Mutating a nanobody against a polyketide cyclase/dehydrase/lipid transport protein

The target, a polyketide cyclase/dehydrase/lipid transport protein: MTEQDFALRYDRWFLPFSVPLGLGPRRARIRLAAGALEVRMGWAFRARIPLDAIRTAAPAPGRVTGWGVHGFAGDWLVNGSARGLVRLEVDPAASARMMGIPVPLRRLRLSVTDPAAFVAAVRSVA

The starting nanobody, numbered sequentially along its chain: QVQLQESGGGLVQPGGSLRLSCAASGLTSSIYAMSWYRQAPGKERELVATTFSIGGSTQYADSVKGRFTISRDNAKNTVSLQMNSLKPEDTAVYYCNLFILIGAWLEPYWGQGTQVTVSS

The predicted pose of the binder on its target:
């Protein structure tokens, strides 16, 4: 399977705040490869999600109250924008690290530059 | 809980000066950055100036560089905007904004705004 990279969506106005924290786009990754979806936002979030664990992938527009990495109880939001939100449901739970601490990942929302292309790509291989 | 109170707006002639102030209260976490935005009628809200807690660095919109100065008093959680050489194009509602940082999560808070009008 060919590797595919997708961009985490960042609003331009947010770059001056995200980049000095080490959470900007140069240290972010969404990569579909070799049986897994890899997601990273700087030092704050890292996950490797087996493709066979991804149950659903869909656009999930909605309001957010903040930017960066937030979550608890297996439900995580990783966003640089309030736009382009997609949601993945993952079962069995995947392994992620939040600020270096192992956490379960059952539901993930991401801001993606091209959400339709991302959702289609995930659906074609999951 | 987090509240921002702006003050210092008003009517001023071209070439005049105003000083805006914004006090933050109800903070439950560290302030990452404090900023001023403005919005003129019929236009989108735009960033005017930002000051960051770490390092104390500042950033300005090109249209205000050399005329506006952002400053903060960390002990009072207050940010000010000194506006000199005011032009009619600076007319807008000015909003105080801050980001608090919780772990790796940034949350914005906004004031209610203060009107600045530059007219002869």

All structures and effects described here are computed predictions and may not reflect real binding.

For the first mutant, T50->G with L106->F, the predicted verdict is strongly detrimental. In CDR3, F106 keeps the leucine's backbone hydrogen bond to target W67 and its packing on target F14 and L21, while also reaching F17, L23 and the rest of W67. In CDR2, glycine gives up the threonine's contact with target F17, and binder L101 slips off target L21. The contacts do not readily explain so large a drop.

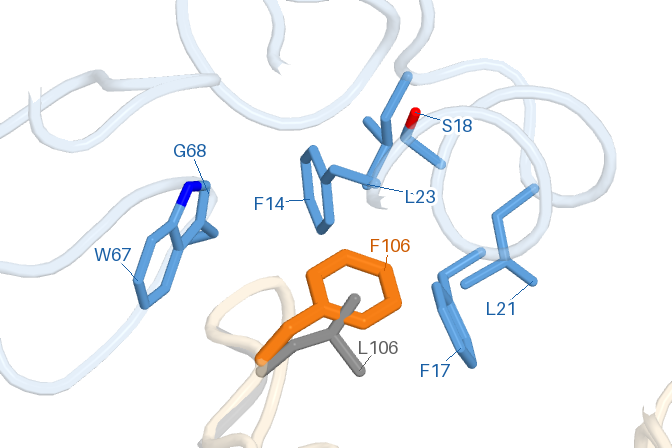
L106->F beside target F14, F17, L21, L23 and W67, with the old side chain in gray, the new one in orange and the target's residues in blue. Each close-up shows one of several predicted models, with close polar atoms joined by dashes; the text follows the consensus of the predictions, so the two can differ.

If we introduce F99->M and L106->F into the starting sequence, the model gives us tighter binding. F106 again spreads over the target's hydrophobic patch, and M99 in CDR3 keeps the old ring's contacts with target W13 and F17. Binder Y37 and P108 gain packing, although T50, F52 and L101 lose some. A flexible methionine may leave more room for the larger residue at 106. This mutant becomes the parent sequence.

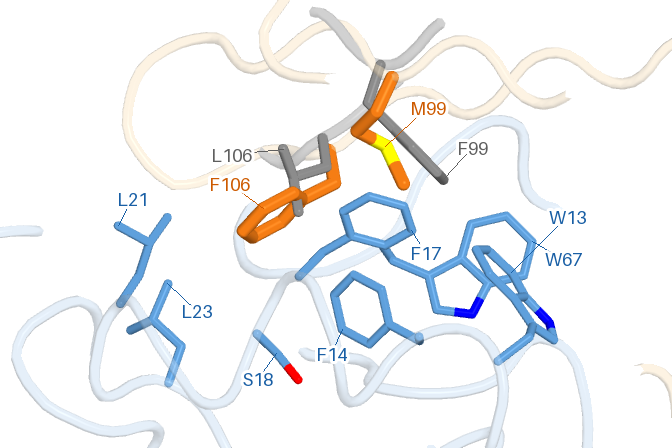
L106->F and F99->M with target W13, F14, F17, L21, L23 and W67.

With F52->Y and F106->L, the predicted association with the target deteriorates. In CDR2, the tyrosine only grazes target P16, F17 and P20, little more than the phenylalanine does. Leucine at 106 keeps the backbone hydrogen bond but no longer packs against target F17, L23 or W67. That smaller footprint is the likelier cause, even though binder L101 regains target L21.

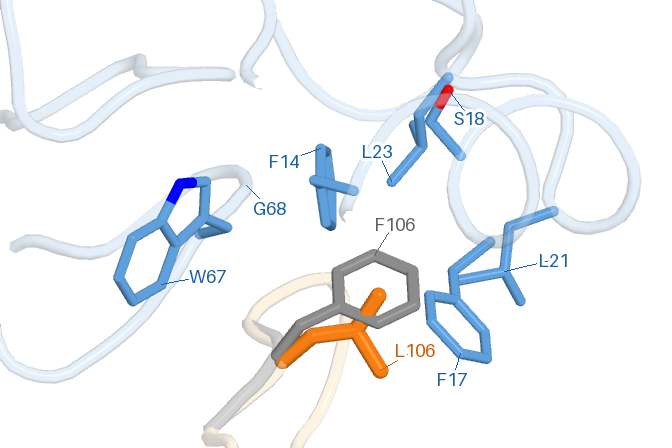
F106->L among target F14, F17, L21, L23 and W67.

As a variant of the parent sequence, Y32->D with F106->I is expected to be a weaker binder. In CDR1, the Y32 ring lies on target F17 and L21, whereas the short, charged aspartate finds no lasting contact. Isoleucine preserves most of the packing at 106 but falls short of target L23. Both mutations uncover hydrophobic surface, so either could be responsible.

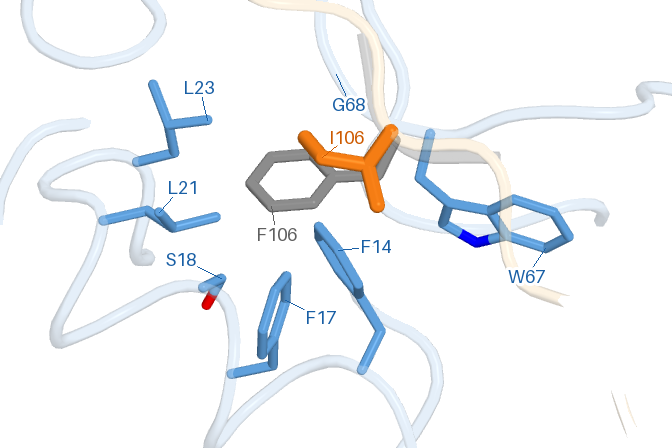
F106->I with target F14, F17, L21, L23 and W67.

The mutant carrying T50->G and I102->R looks, in the model, like a better binder than the parent sequence. T50 now only brushes target F17, so glycine has little to lose, and CDR3 position 102 makes no stable contact as either residue. Binder F52 settles onto target F17, while binder M99 leaves target W13. The gain has no clear explanation in these contacts, but T50->G evidently need not be harmful in every setting. Both mutations pass into the parent sequence.

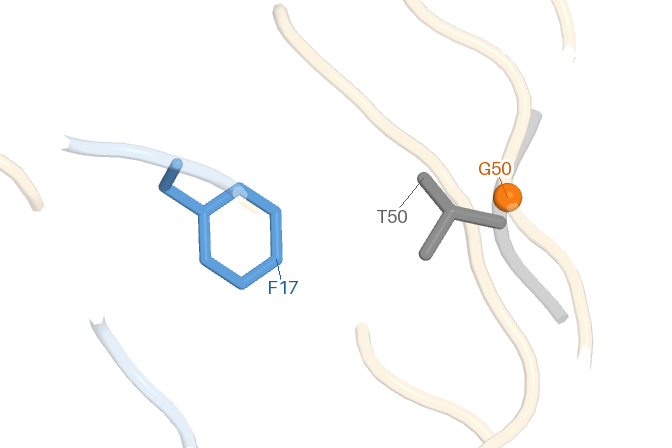
T50->G next to target F17.

F52->V with L101->F is a large predicted loss for binding. Valine fails to reach target F17, on which the ring at 52 rests in the parent sequence. In CDR3, F101 turns a glancing contact with target L21 into packing on L21 and W43, and binder E44 forms a salt bridge with target R12. These additions may not make up for the missing ring, or the bulkier F101 may itself strain the loop.

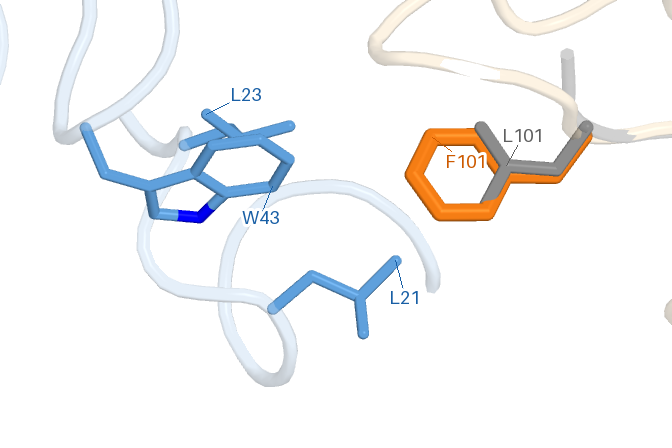
L101->F near target L21, L23 and W43.

For W105->Y with F106->V, the computed verdict is detrimental. In CDR3, W105 lies along the target from G66 to H70, where a loop runs into a strand, and also reaches L77. The smaller tyrosine loses target W67 and L77. Valine at 106 keeps the backbone hydrogen bond but packs only on target F14. The loss of so much nonpolar contact probably outweighs the polar contacts gained by binder Y32 and E44.

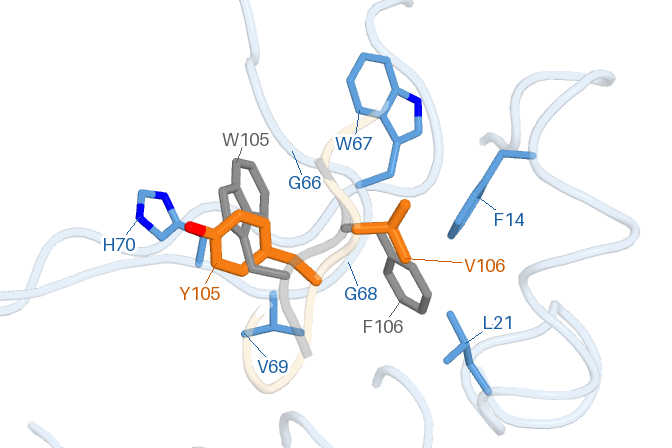
W105->Y and F106->V with target F14, L21 and G66 through H70.

If we introduce Y32->I and M99->I, we should expect much looser binding. Both isoleucines still touch target F17, and I99 adds target W13. The visible damage is at the binder's framework residue Y37, which loses its packing on target W13 and F17 and its hydrogen bond to the W13 backbone. Stiff, beta-branched side chains may shift the way the target's helix sits against the nanobody.

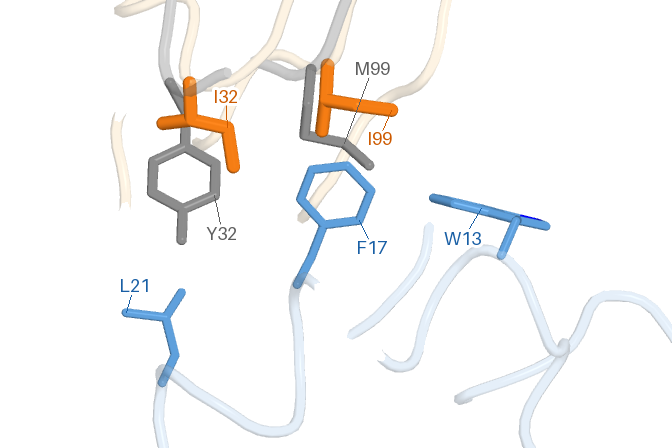
M99->I and Y32->I against target W13, F17 and L21.

With L101->A and F106->H, the modelled association deteriorates sharply. Alanine gives up only a marginal contact with target L21. Histidine keeps the backbone pairing with target W67 and adds another hydrogen bond to that backbone, but its packing shrinks to target L21 alone. A polar ring seems a poor substitute for phenylalanine in such a greasy site, even with the extra bond.

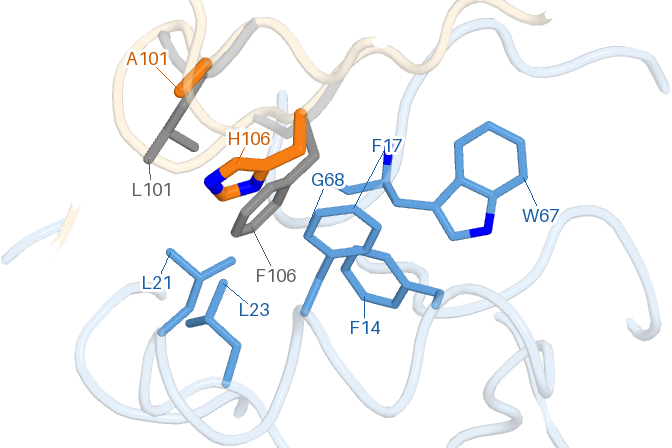
F106->H and L101->A with target F14, F17, L21, L23 and W67.

As a variant of the parent sequence, W105->N with F106->N is predicted to be a far weaker binder. The model cannot place this mutant on the target with confidence, so there are no new contacts to interpret. The two aromatics it removes span the target from F14 and F17 across to H70 and L77, and small polar amides presumably cannot replace that buried surface.

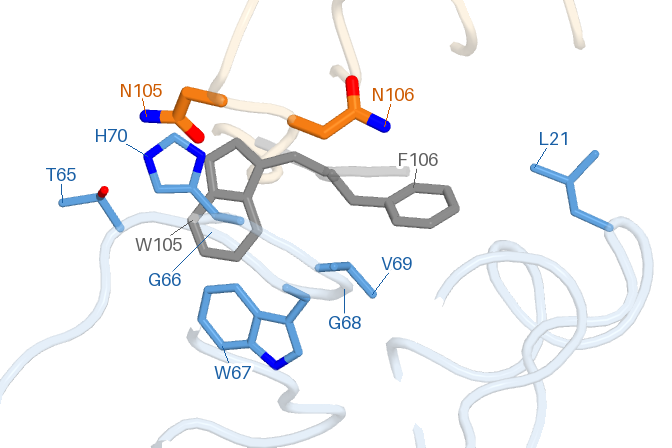
F106->N and W105->N, laid onto the parent sequence's pose, with target L21 and T65 through H70.

The mutant with S30->N and F52->Y looks like a better binder than the parent sequence, by prediction. Position 30 in CDR1 has no persistent target contact before or after. Y52 trades packing on target F17 for a hydrogen bond to the backbone of target P16, plausibly through its new hydroxyl. Binder Y32 also bonds to the target F17 backbone, and binder N97 packs on that residue. The earlier mutant with Y52 lacked both F106 and the P16 bond, which may explain the different result. We carry both mutations forward.

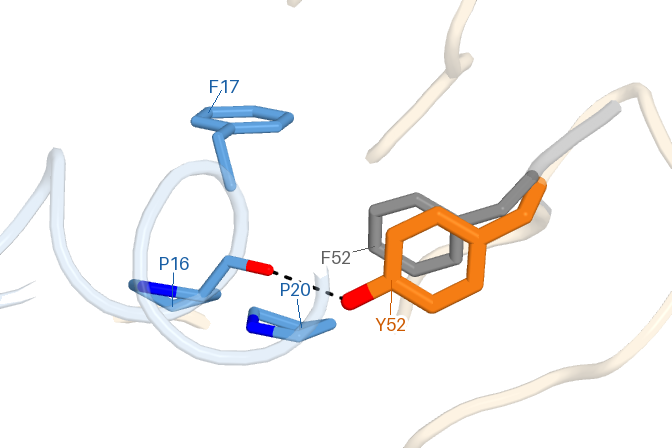
F52->Y beside target P16, F17 and P20.

G103->R with P108->H is computed to be a heavy loss for binding. In CDR3, G103 only skims target W43 and M99, while arginine packs on that methionine. Histidine keeps the proline's contacts with target W13 and W67, and binder N97 loses target F17. These small changes hardly account for the outcome. Glycine and proline both have unusual backbone preferences, so replacing them may disturb the loop's shape.

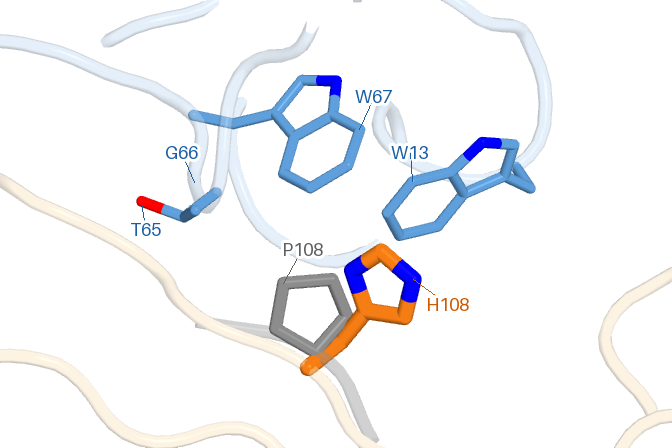
P108->H with target W13, T65, G66 and W67.

For Y32->W with S35->L, both in CDR1, the predicted verdict is severely detrimental. Tryptophan still packs on target F17 and L21 but loses the tyrosine's hydrogen bond to the F17 backbone. Leucine presses on target F17, which the serine only grazes. Meanwhile binder A33 and N97 lose that ring, and Y52 loses its bond to target P16. The added bulk probably crowds F17 out of a snug fit.

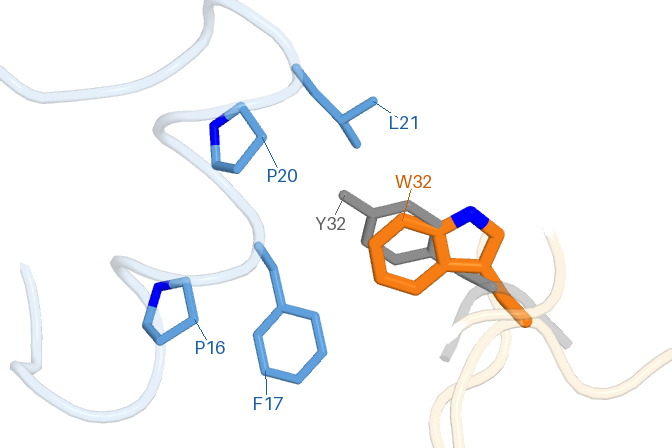
Y32->W against target P16, F17, P20 and L21.

If we introduce Y52->L and G103->D, the model shows much looser binding. Leucine has no hydroxyl to offer the target P16 backbone and makes no lasting contact in its place. Aspartate packs on target M99, bringing a charge up against a nonpolar side chain. Either could hurt, and as with arginine, the mere loss of glycine at 103 may matter.

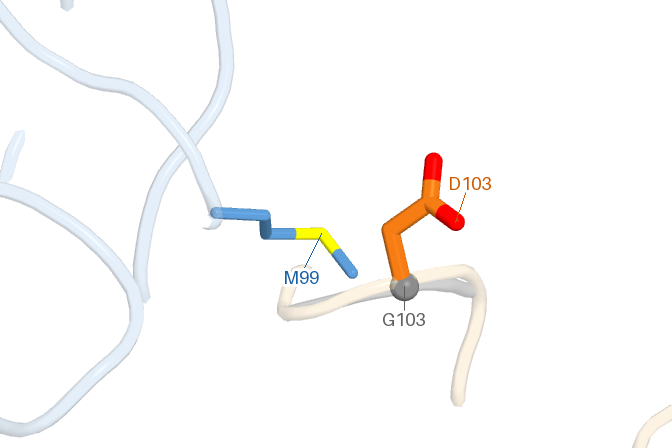
G103->D next to target M99.

With Y32->V and Q59->Y, the predicted association falls off steeply. Valine loses everything Y32 provides, both the hydrogen bond to target F17 and the packing on F17 and L21. In CDR2, Q59 only brushes target P16, and tyrosine there finds no stable partner. Binder N97 also leaves target F17. Position 32 is the more likely culprit, since it has far more to lose.

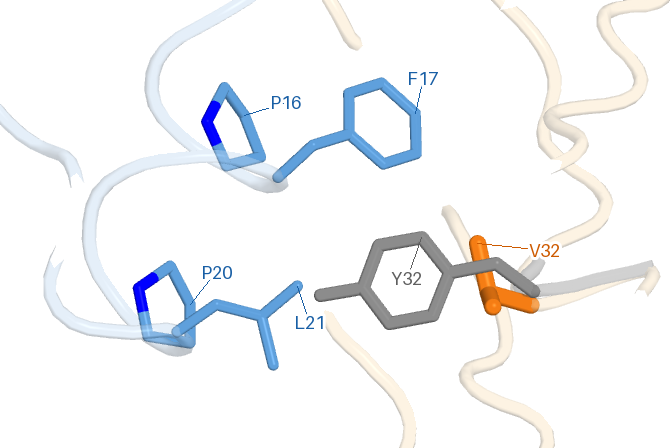
Y32->V with target P16, F17, P20 and L21.

As a variant of the parent sequence, Y32->F with A33->L is expected to bind more weakly. Phenylalanine lacks only the tyrosine's hydroxyl, yet it loses the packing on target F17 and L21 along with the hydrogen bond. Leucine, next door in CDR1, stays on target F17 as alanine does, but binder Y52 and N97 lose their hold. The hydroxyl may help position the ring, or the larger L33 may push the target away.

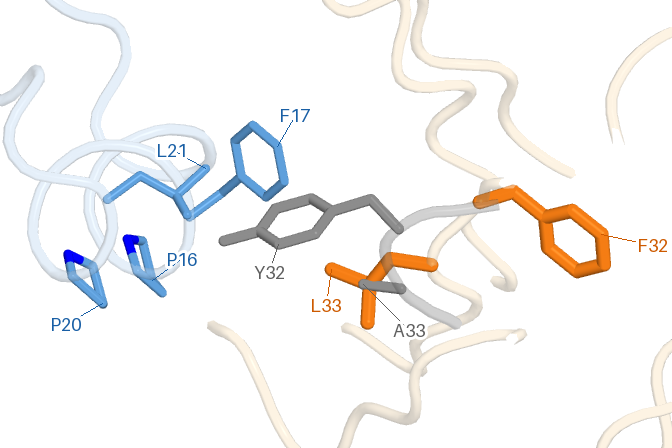
Y32->F and A33->L beside target P16, F17, P20 and L21.

The best design is therefore the one that gained S30->N and F52->Y, on top of T50->G, F99->M, I102->R and L106->F. It is predicted to bind far better than the starting nanobody, with a confidently modelled interface.

Its sequence is: QVQLQESGGGLVQPGGSLRLSCAASGLTSNIYAMSWYRQAPGKERELVAGTYSIGGSTQYADSVKGRFTISRDNAKNTVSLQMNSLKPEDTAVYYCNLMILRGAWFEPYWGQGTQVTVSS

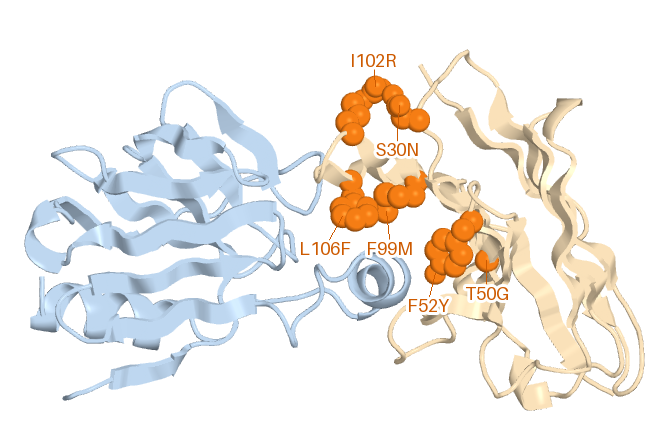
The whole final complex, with the target in pale blue, the binder in pale orange and the side chains that differ from the start as orange spheres.

Since the mutations come in pairs, the lessons for individual positions are inferences. Above all, the predictions favor large hydrophobic aromatics in CDR3. Binder W105 covers target G66 through H70 and L77, and F106 bridges target F14, F17, L21, L23 and W67. Backbone hydrogen bonds from binder A104 to target V69 and from F106 to target W67 fix this segment in place.

On the target's helix, the predictions favor a close fit around F17, supplied by binder Y32, A33, Y37, N97 and a flexible M99. Tyrosines at binder 32, 37 and 52 suit this surface because they can hydrogen-bond to the target backbone at F17, W13 and P16, respectively. Binder L47 on target P16, and P108 and W110 on target W13, complete the cover.

The predictions disfavor smaller or polar residues at binder 105 and 106, replacing Y32, aliphatic residues at 52, extra bulk at 33 or 35, and disturbing G103 or P108. A salt bridge from binder E44 to target R12 rescues none of the mutants in which it appears, so the model gives no reason to trade aromatic packing for it.